# Nanobody designs against rhodocoxin

The binder covers a patch of Bacteroidota rhodocoxin where an exposed strand runs beside the end of a helix and the loop that follows it. This surface offers backbone hydrogen bonds, several nonpolar side chains and acidic groups. The starting nanobody meets it mainly through CDR2. All structures and binding effects described here are computed predictions, and none has been measured in a laboratory.

Target sequence: MENIITINVEDRDGTRQEVQVPTDVNLSLMEILKASEYDILATCGGMALCATCHVEVISGAENLTQAEDQELDMLDTLPDADDNSRLACQLRLTDMNNGLTIKIKGSLQ

Starting binder: QLQLVESGGGLVQAGGSMRLSCAASRNSDIDIMGWHRQAPGKQRELVAKIKGMFLKKADSVKGRFTISRDNTKNTVYLQMNSLKVEDTAVYYCAAKLYGVLEPYWGQGTQVTVSS

Backbone model:
Amino acid sequence: MENIITINVEDRDGTRQEVQVPTDVNLSLMEILKASEYDILATCGGMALCATCHVEVISGAENLTQAEDQELDMLDTLPDADDNSRLACQLRLTDMNNGLTIKIKGSLQ
Amino acid sequence: QLQLVESGGGLVQAGGSMRLSCAASRNSDIDIMGWHRQAPGKQRELVAKIKGMFLKKADSVKGRFTISRDNTKNTVYLQMNSLKVEDTAVYYCAAKLYGVLEPYWGQGTQVTVSS
């Protein structure tokens, strides 16, 4: 059967929306946000770490994989990153991520 | 041209339920279907939309409204439960075709929730 979860997304203007997404198609959070018509540049095409897919994890971080050194290095270059910051292109969602709440922070420039 | 025909609006008491339907005039190349609403004096806002298995819904209707789509009939539905007075608005059906940036809009249907 298909695996579908619900996540909560806060856009840059503070608007929150519930997003239902499939988990059985091996999509990154960045790809999910683009498919859901959020404004994500993803200038690296999702292959390299970049600032444009920066998100803040508001809740549910305990069920996400830990950031690797390359992700941490990129986050360290971002003046608005904090301890809850992740790069959405590095996060792949599973059925364990139901209820994940994130805020979009990536630059549109 | 794609034409969208809404039905199902009207007057309902607070706490009640209502189902909106929107049928599209053709059955191919429709990527996204959904509902927006505009209350008097406010800007039009997204209520819910569906793209394949992806679904996006305003937080204000979470747990109360359910969107569904019948691709064989090119019809999108909005089941509205636990209606509140603040849900009073004109509800517009919207559809986006593959490769077309601008959405097509229906004429709108009035939903009025009385206390």

Residues are numbered sequentially along each chain, without an antibody numbering scheme. Each design mutates the binder and is compared with the reference, the best design up to that point.

Design 1. K56→V replaces a CDR2 lysine that rests against target Q17 and Y38 and hydrogen bonds to the backbone of target S36. The mutation leaves a weaker predicted binder. Valine cannot make that side-chain hydrogen bond, but with no reliable model of the complex, the cause is uncertain.

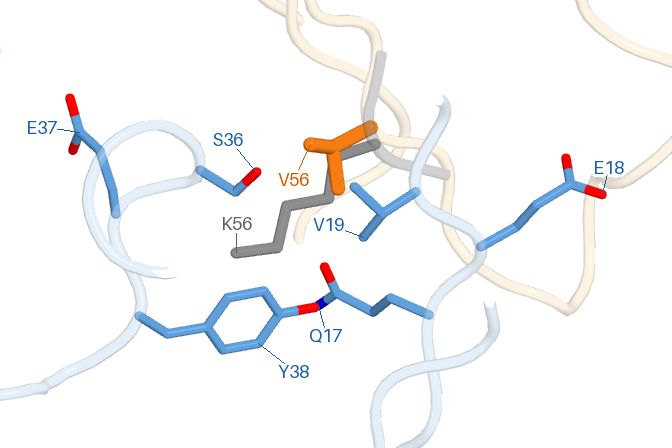
K56→V, with the old side chain in gray, the new one in orange, and target residues including Q17, V19, S36 and Y38 in blue. Throughout, dashed lines are the polar contacts of just the one model drawn; the discussion ignores those that don't recur across predictions.

Design 2. L55→S changes a CDR2 leucine that lies against target Q20 and shares a backbone hydrogen bond with it. This design is predicted to bind more weakly than the reference. Its placement is unresolved. Serine keeps the backbone groups, so the loss may come from removing leucine's nonpolar bulk.

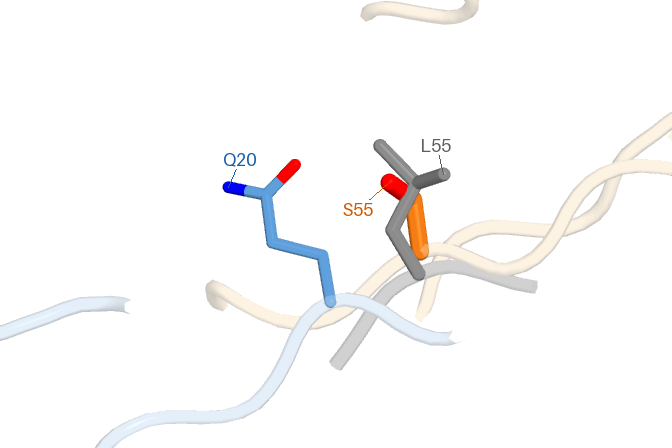
L55→S, shown with target Q20.

Design 3. L55→T puts a small, branched, polar residue in place of the same leucine beside target Q20. It is likely a setback. No dependable binding geometry emerges, and threonine's extra methyl group, relative to serine, apparently cannot stand in for leucine.

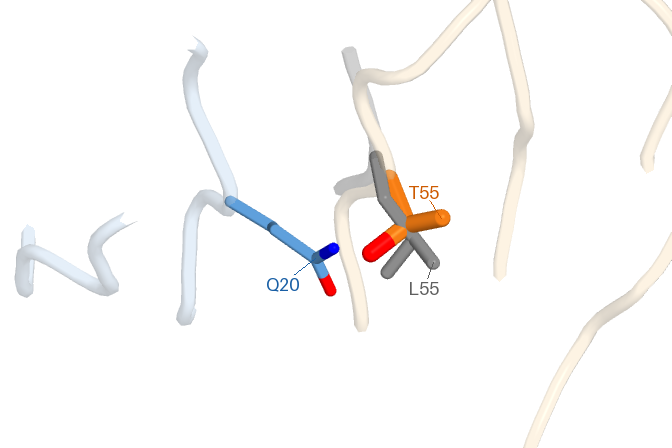
L55→T, shown with target Q20.

Design 4. L55→N exchanges the leucine on target Q20 for an amide of similar size. Adding it should make binding weaker. The new contacts cannot be assigned, but the result suggests that size alone is insufficient and nonpolar character matters.

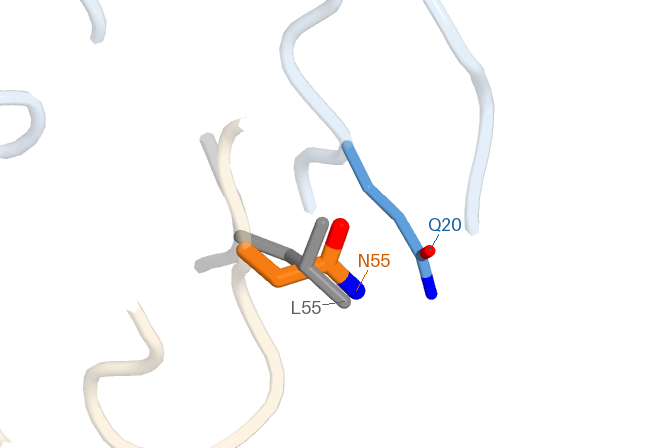
L55→N, shown with target Q20.

Design 5. K49→V replaces a CDR2 lysine that touches target E37 and forms a salt bridge with it. With valine in place, the binder is expected to underperform the reference. The modelled complex is uncertain, though a short, neutral side chain cannot pair with glutamate, which probably accounts for the loss.

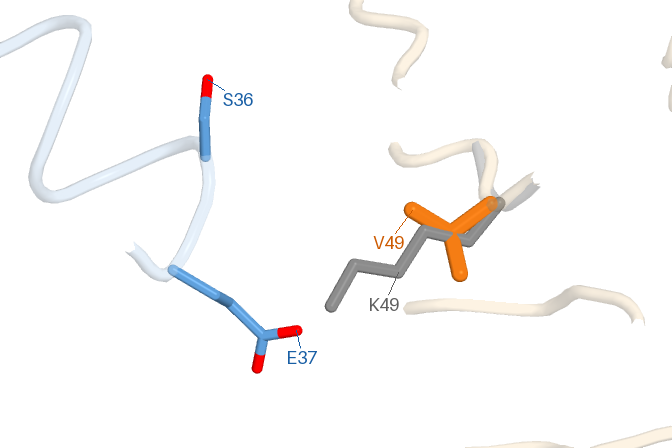
K49→V, shown with target S36 and E37.

Design 6. K96→N changes the CDR3 lysine that makes the other salt bridge to target E37. This leaves a weaker binder in the prediction, with no well-defined position on the target. Asparagine is shorter and uncharged, so E37 seems to favor having both of its positive partners.

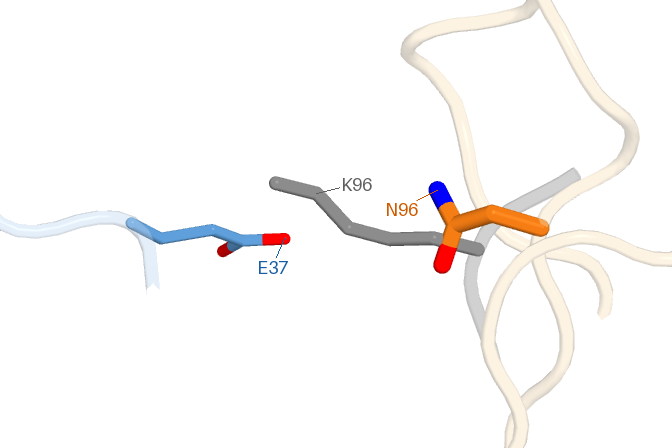
K96→N, shown with target E37.

Design 7. K51→R alters a CDR2 lysine that only grazes target A35 at the end of the helix. This design is computed to bind more strongly than the reference. R51 donates a hydrogen bond to the backbone of A35, plausibly because its longer side chain and broad guanidinium group reach a carbonyl that lysine engages poorly. The mutation is carried forward in the new reference.

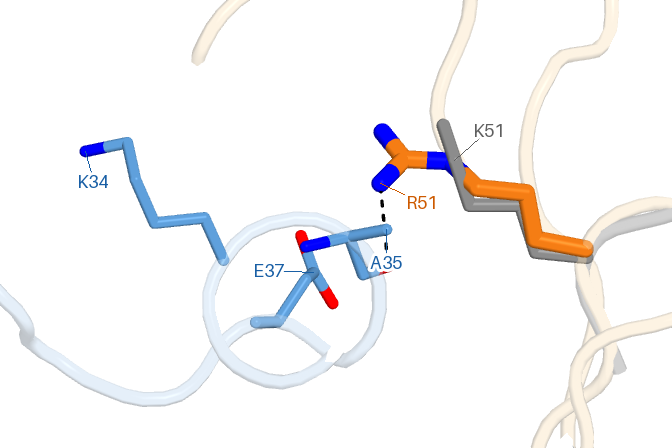
K51→R, shown with target K34, A35 and E37.

Design 8. L55→I swaps the leucine paired with target Q20 for its isomer. It is likely a large setback, and the binder cannot be placed reliably. Isoleucine is just as nonpolar but branches closer to the backbone, so this position appears to depend on leucine's shape as well as its chemistry.

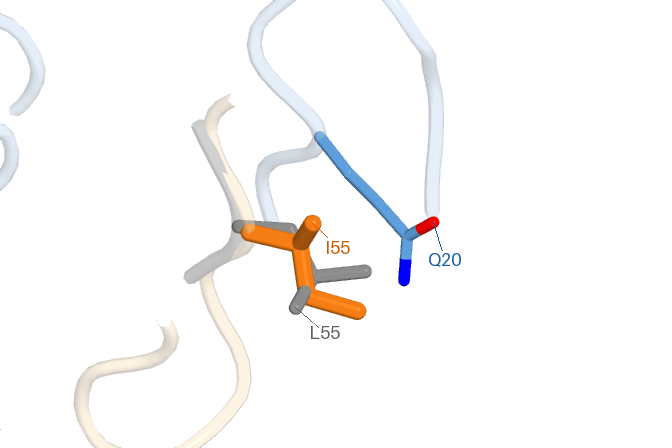
L55→I, shown with target Q20.

Design 9. F54→W enlarges a CDR2 ring that sits among target V21, P22, L27, I32 and A35. Adding it should make binding much weaker. There is no trustworthy structure to inspect, but tryptophan may be too bulky for this nonpolar patch between strand and helix.

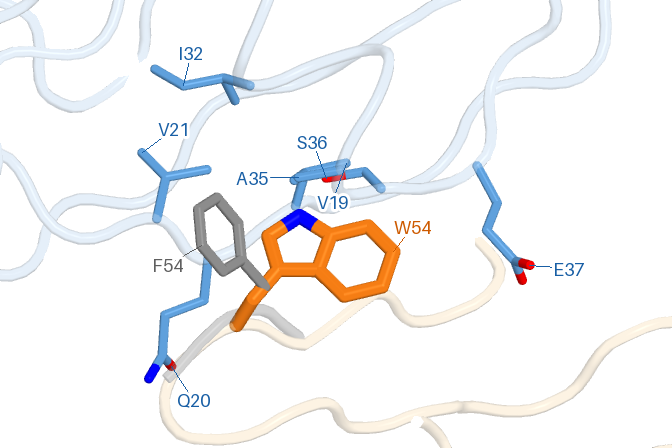
F54→W, with target residues including V19, V21, I32 and A35.

Design 10. R51→W replaces the arginine bonded to the backbone of target A35. With tryptophan in place, the binder falls far below the reference in predicted binding. Its contacts are unresolved, but a rigid indole probably cannot deliver a hydrogen bond donor to the spot that arginine reaches.

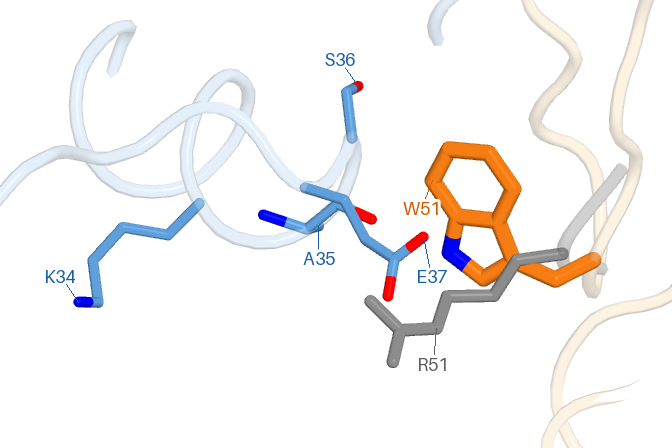
R51→W, shown with target K34, A35, S36 and E37.

Design 11. M53→E changes a CDR2 methionine that lies against target E2, I4 and P22. The result is a much weaker predicted binder, with no settled binding geometry. A likely reason is that glutamate brings negative charge near target E2 and is costly to bury against the two nonpolar residues.

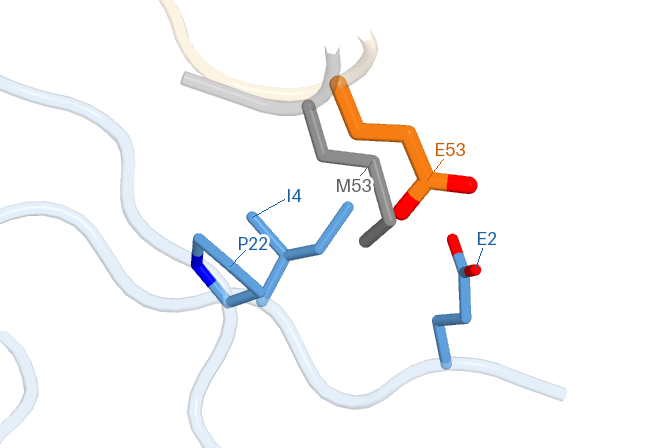
M53→E, shown with target E2, I4 and P22.

Design 12. K96→R substitutes another positive residue for the lysine that forms a salt bridge with target E37. This design is predicted to bind far more weakly than the reference. No reliable contacts are available to explain it. Taken with K96→N, it suggests that the site needs lysine's particular geometry along with its charge.

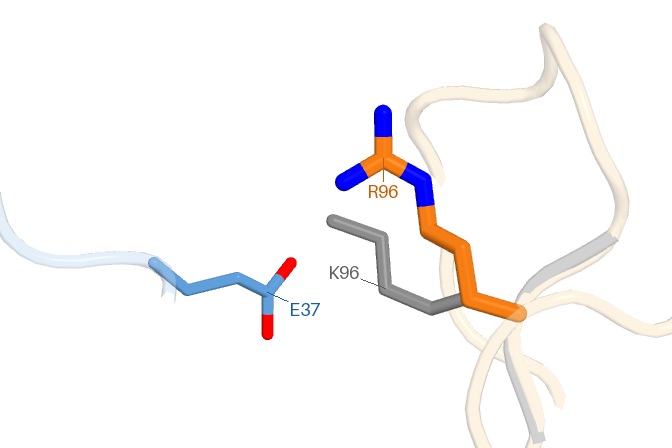
K96→R, shown with target E37.

Design 13. K56→V, now in a binder carrying R51, replaces the lysine that contacts target Q17 and Y38 and bonds to the backbone of target S36. It is likely a large improvement. V56 nestles against target Q17, V19 and S36, while binder K49 gains a hydrogen bond to the S36 backbone. Valine suits a strand and may fit this surface closely, with K49 supplying the bond that K56 gives up. The same mutation is unfavorable in design 1, and the only difference is R51. Its hold on target A35 may support the new arrangement, although the contacts do not establish how. The reference now carries K51→R/K56→V.

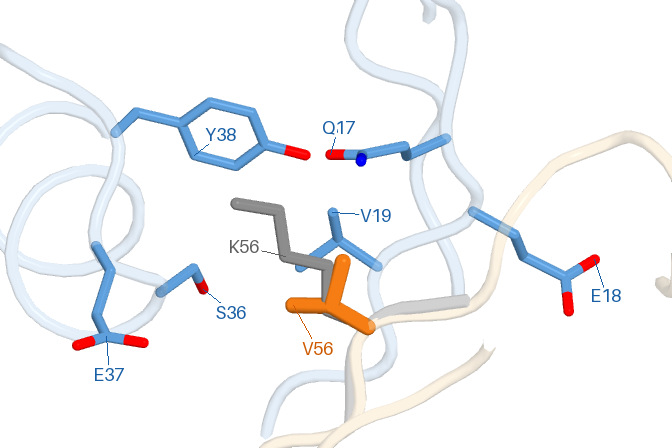
K56→V, with target residues including Q17, V19, S36 and Y38.

Design 14. M53→L changes the methionine that, in this reference, touches target I4 and P22. Adding it should make little difference to binding. L53 keeps the contact with P22 and loses the one with I4, which suggests that a nonpolar group against P22 is enough. The reference retains M53.

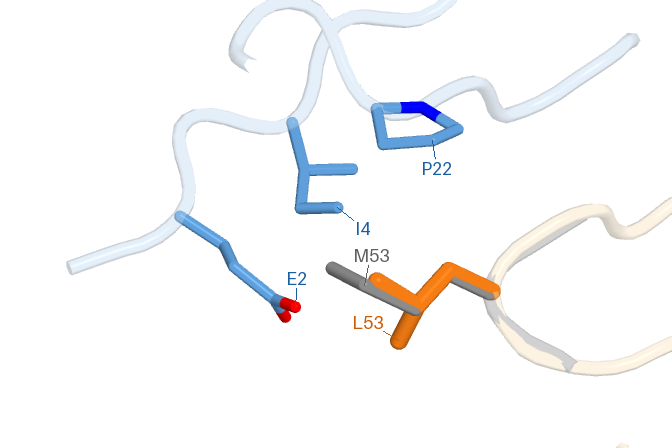
M53→L, shown with target E2, I4 and P22.

Design 15. F54→H puts a smaller, more polar ring where phenylalanine meets target V21, P22, L27, I32 and A35. With histidine in place, the binder is expected to underperform the reference by a wide margin. The complex is poorly defined, but polar ring nitrogens plausibly suit these hydrocarbon neighbors badly.

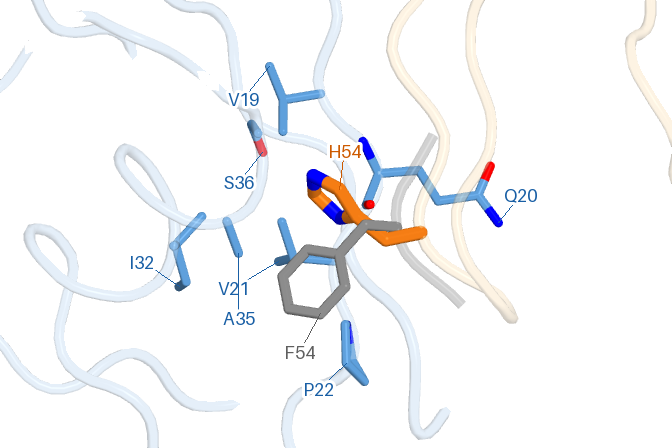
F54→H, with target residues including V21, P22, I32 and A35.

Design 16. F54→I replaces the ring on that same nonpolar patch with a branched aliphatic side chain. The mutation gives a stronger predicted binder. I54 makes only glancing contact with target V19, Q20, P22, A35 and S36, so its contacts do not explain the gain. One possibility, consistent with the tryptophan and histidine results, is that a compact nonpolar residue lets the rest of CDR2 settle more comfortably. I54 joins the reference.

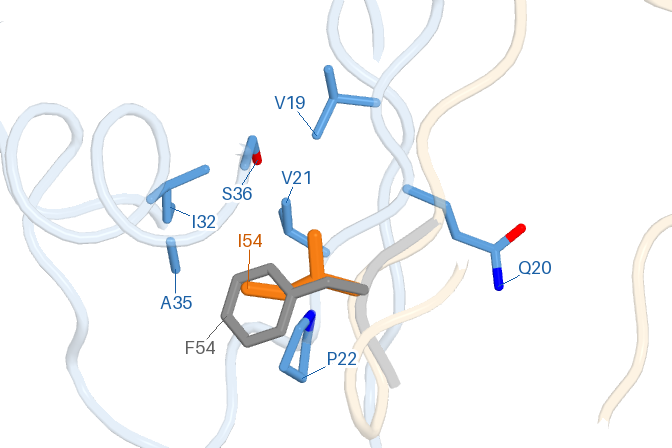
F54→I, with target residues including V21, P22, I32 and A35.

Design 17. R51→I exchanges the arginine bonded to the backbone of target A35 for a shorter, nonpolar residue. This design is computed to bind far more weakly than the reference. Its placement is uncertain, but isoleucine has no side-chain donor. Together with the lysine and tryptophan variants, this points to a need for arginine's reach and hydrogen bonding.

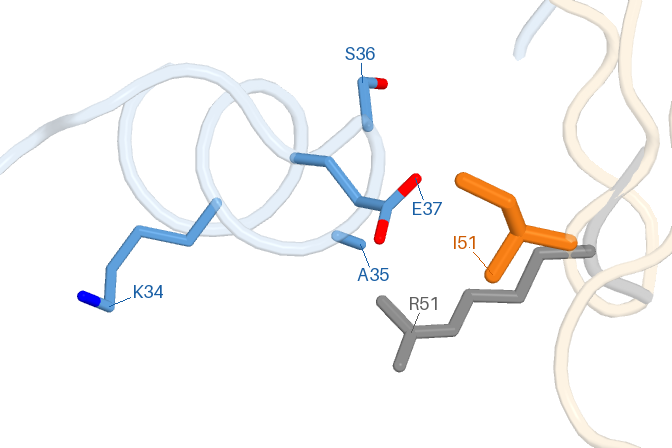
R51→I, shown with target K34, A35, S36 and E37.

The best binder overall is design 16, which carries K51→R/F54→I/K56→V. It is predicted to bind far better than the starting nanobody, and its interface is modelled with confidence.

Final binder: QLQLVESGGGLVQAGGSMRLSCAASRNSDIDIMGWHRQAPGKQRELVAKIRGMILVKADSVKGRFTISRDNTKNTVYLQMNSLKVEDTAVYYCAAKLYGVLEPYWGQGTQVTVSS

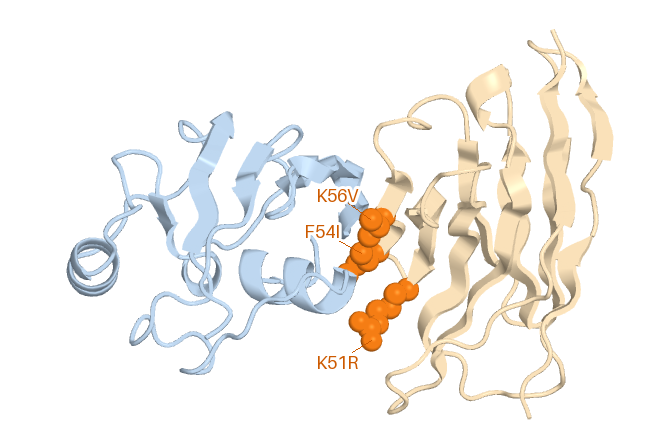
The whole final complex, with the target in pale blue, the binder in pale orange and the side chains of K51→R/F54→I/K56→V as orange spheres.

The predictions favor a binder that pairs with the target's exposed strand while holding the end of the neighboring helix. Along the strand, binder L55, K57 and D59 make backbone hydrogen bonds to target Q20, E18 and R16, respectively, and binder K62 rests on E18. At the helix end, long positive side chains are preferred: binder R51 bonds to the backbone of target A35, binder K49 bonds to that of target S36, and both K49 and K96 form salt bridges with target E37, which binder I32 also touches.

The nonpolar binder positions each have their own predicted preference: methionine or leucine at 53, isoleucine ahead of phenylalanine at 54, leucine at 55, and valine at 56 provided that R51 accompanies it. The predictions argue against glutamate at 53, a larger or polar ring at 54, polar or beta-branched residues at 55, and uncharged replacements at 49, 51 or 96. Even conservative swaps need individual checking, since arginine is favored over lysine at 51 and strongly disfavored at 96.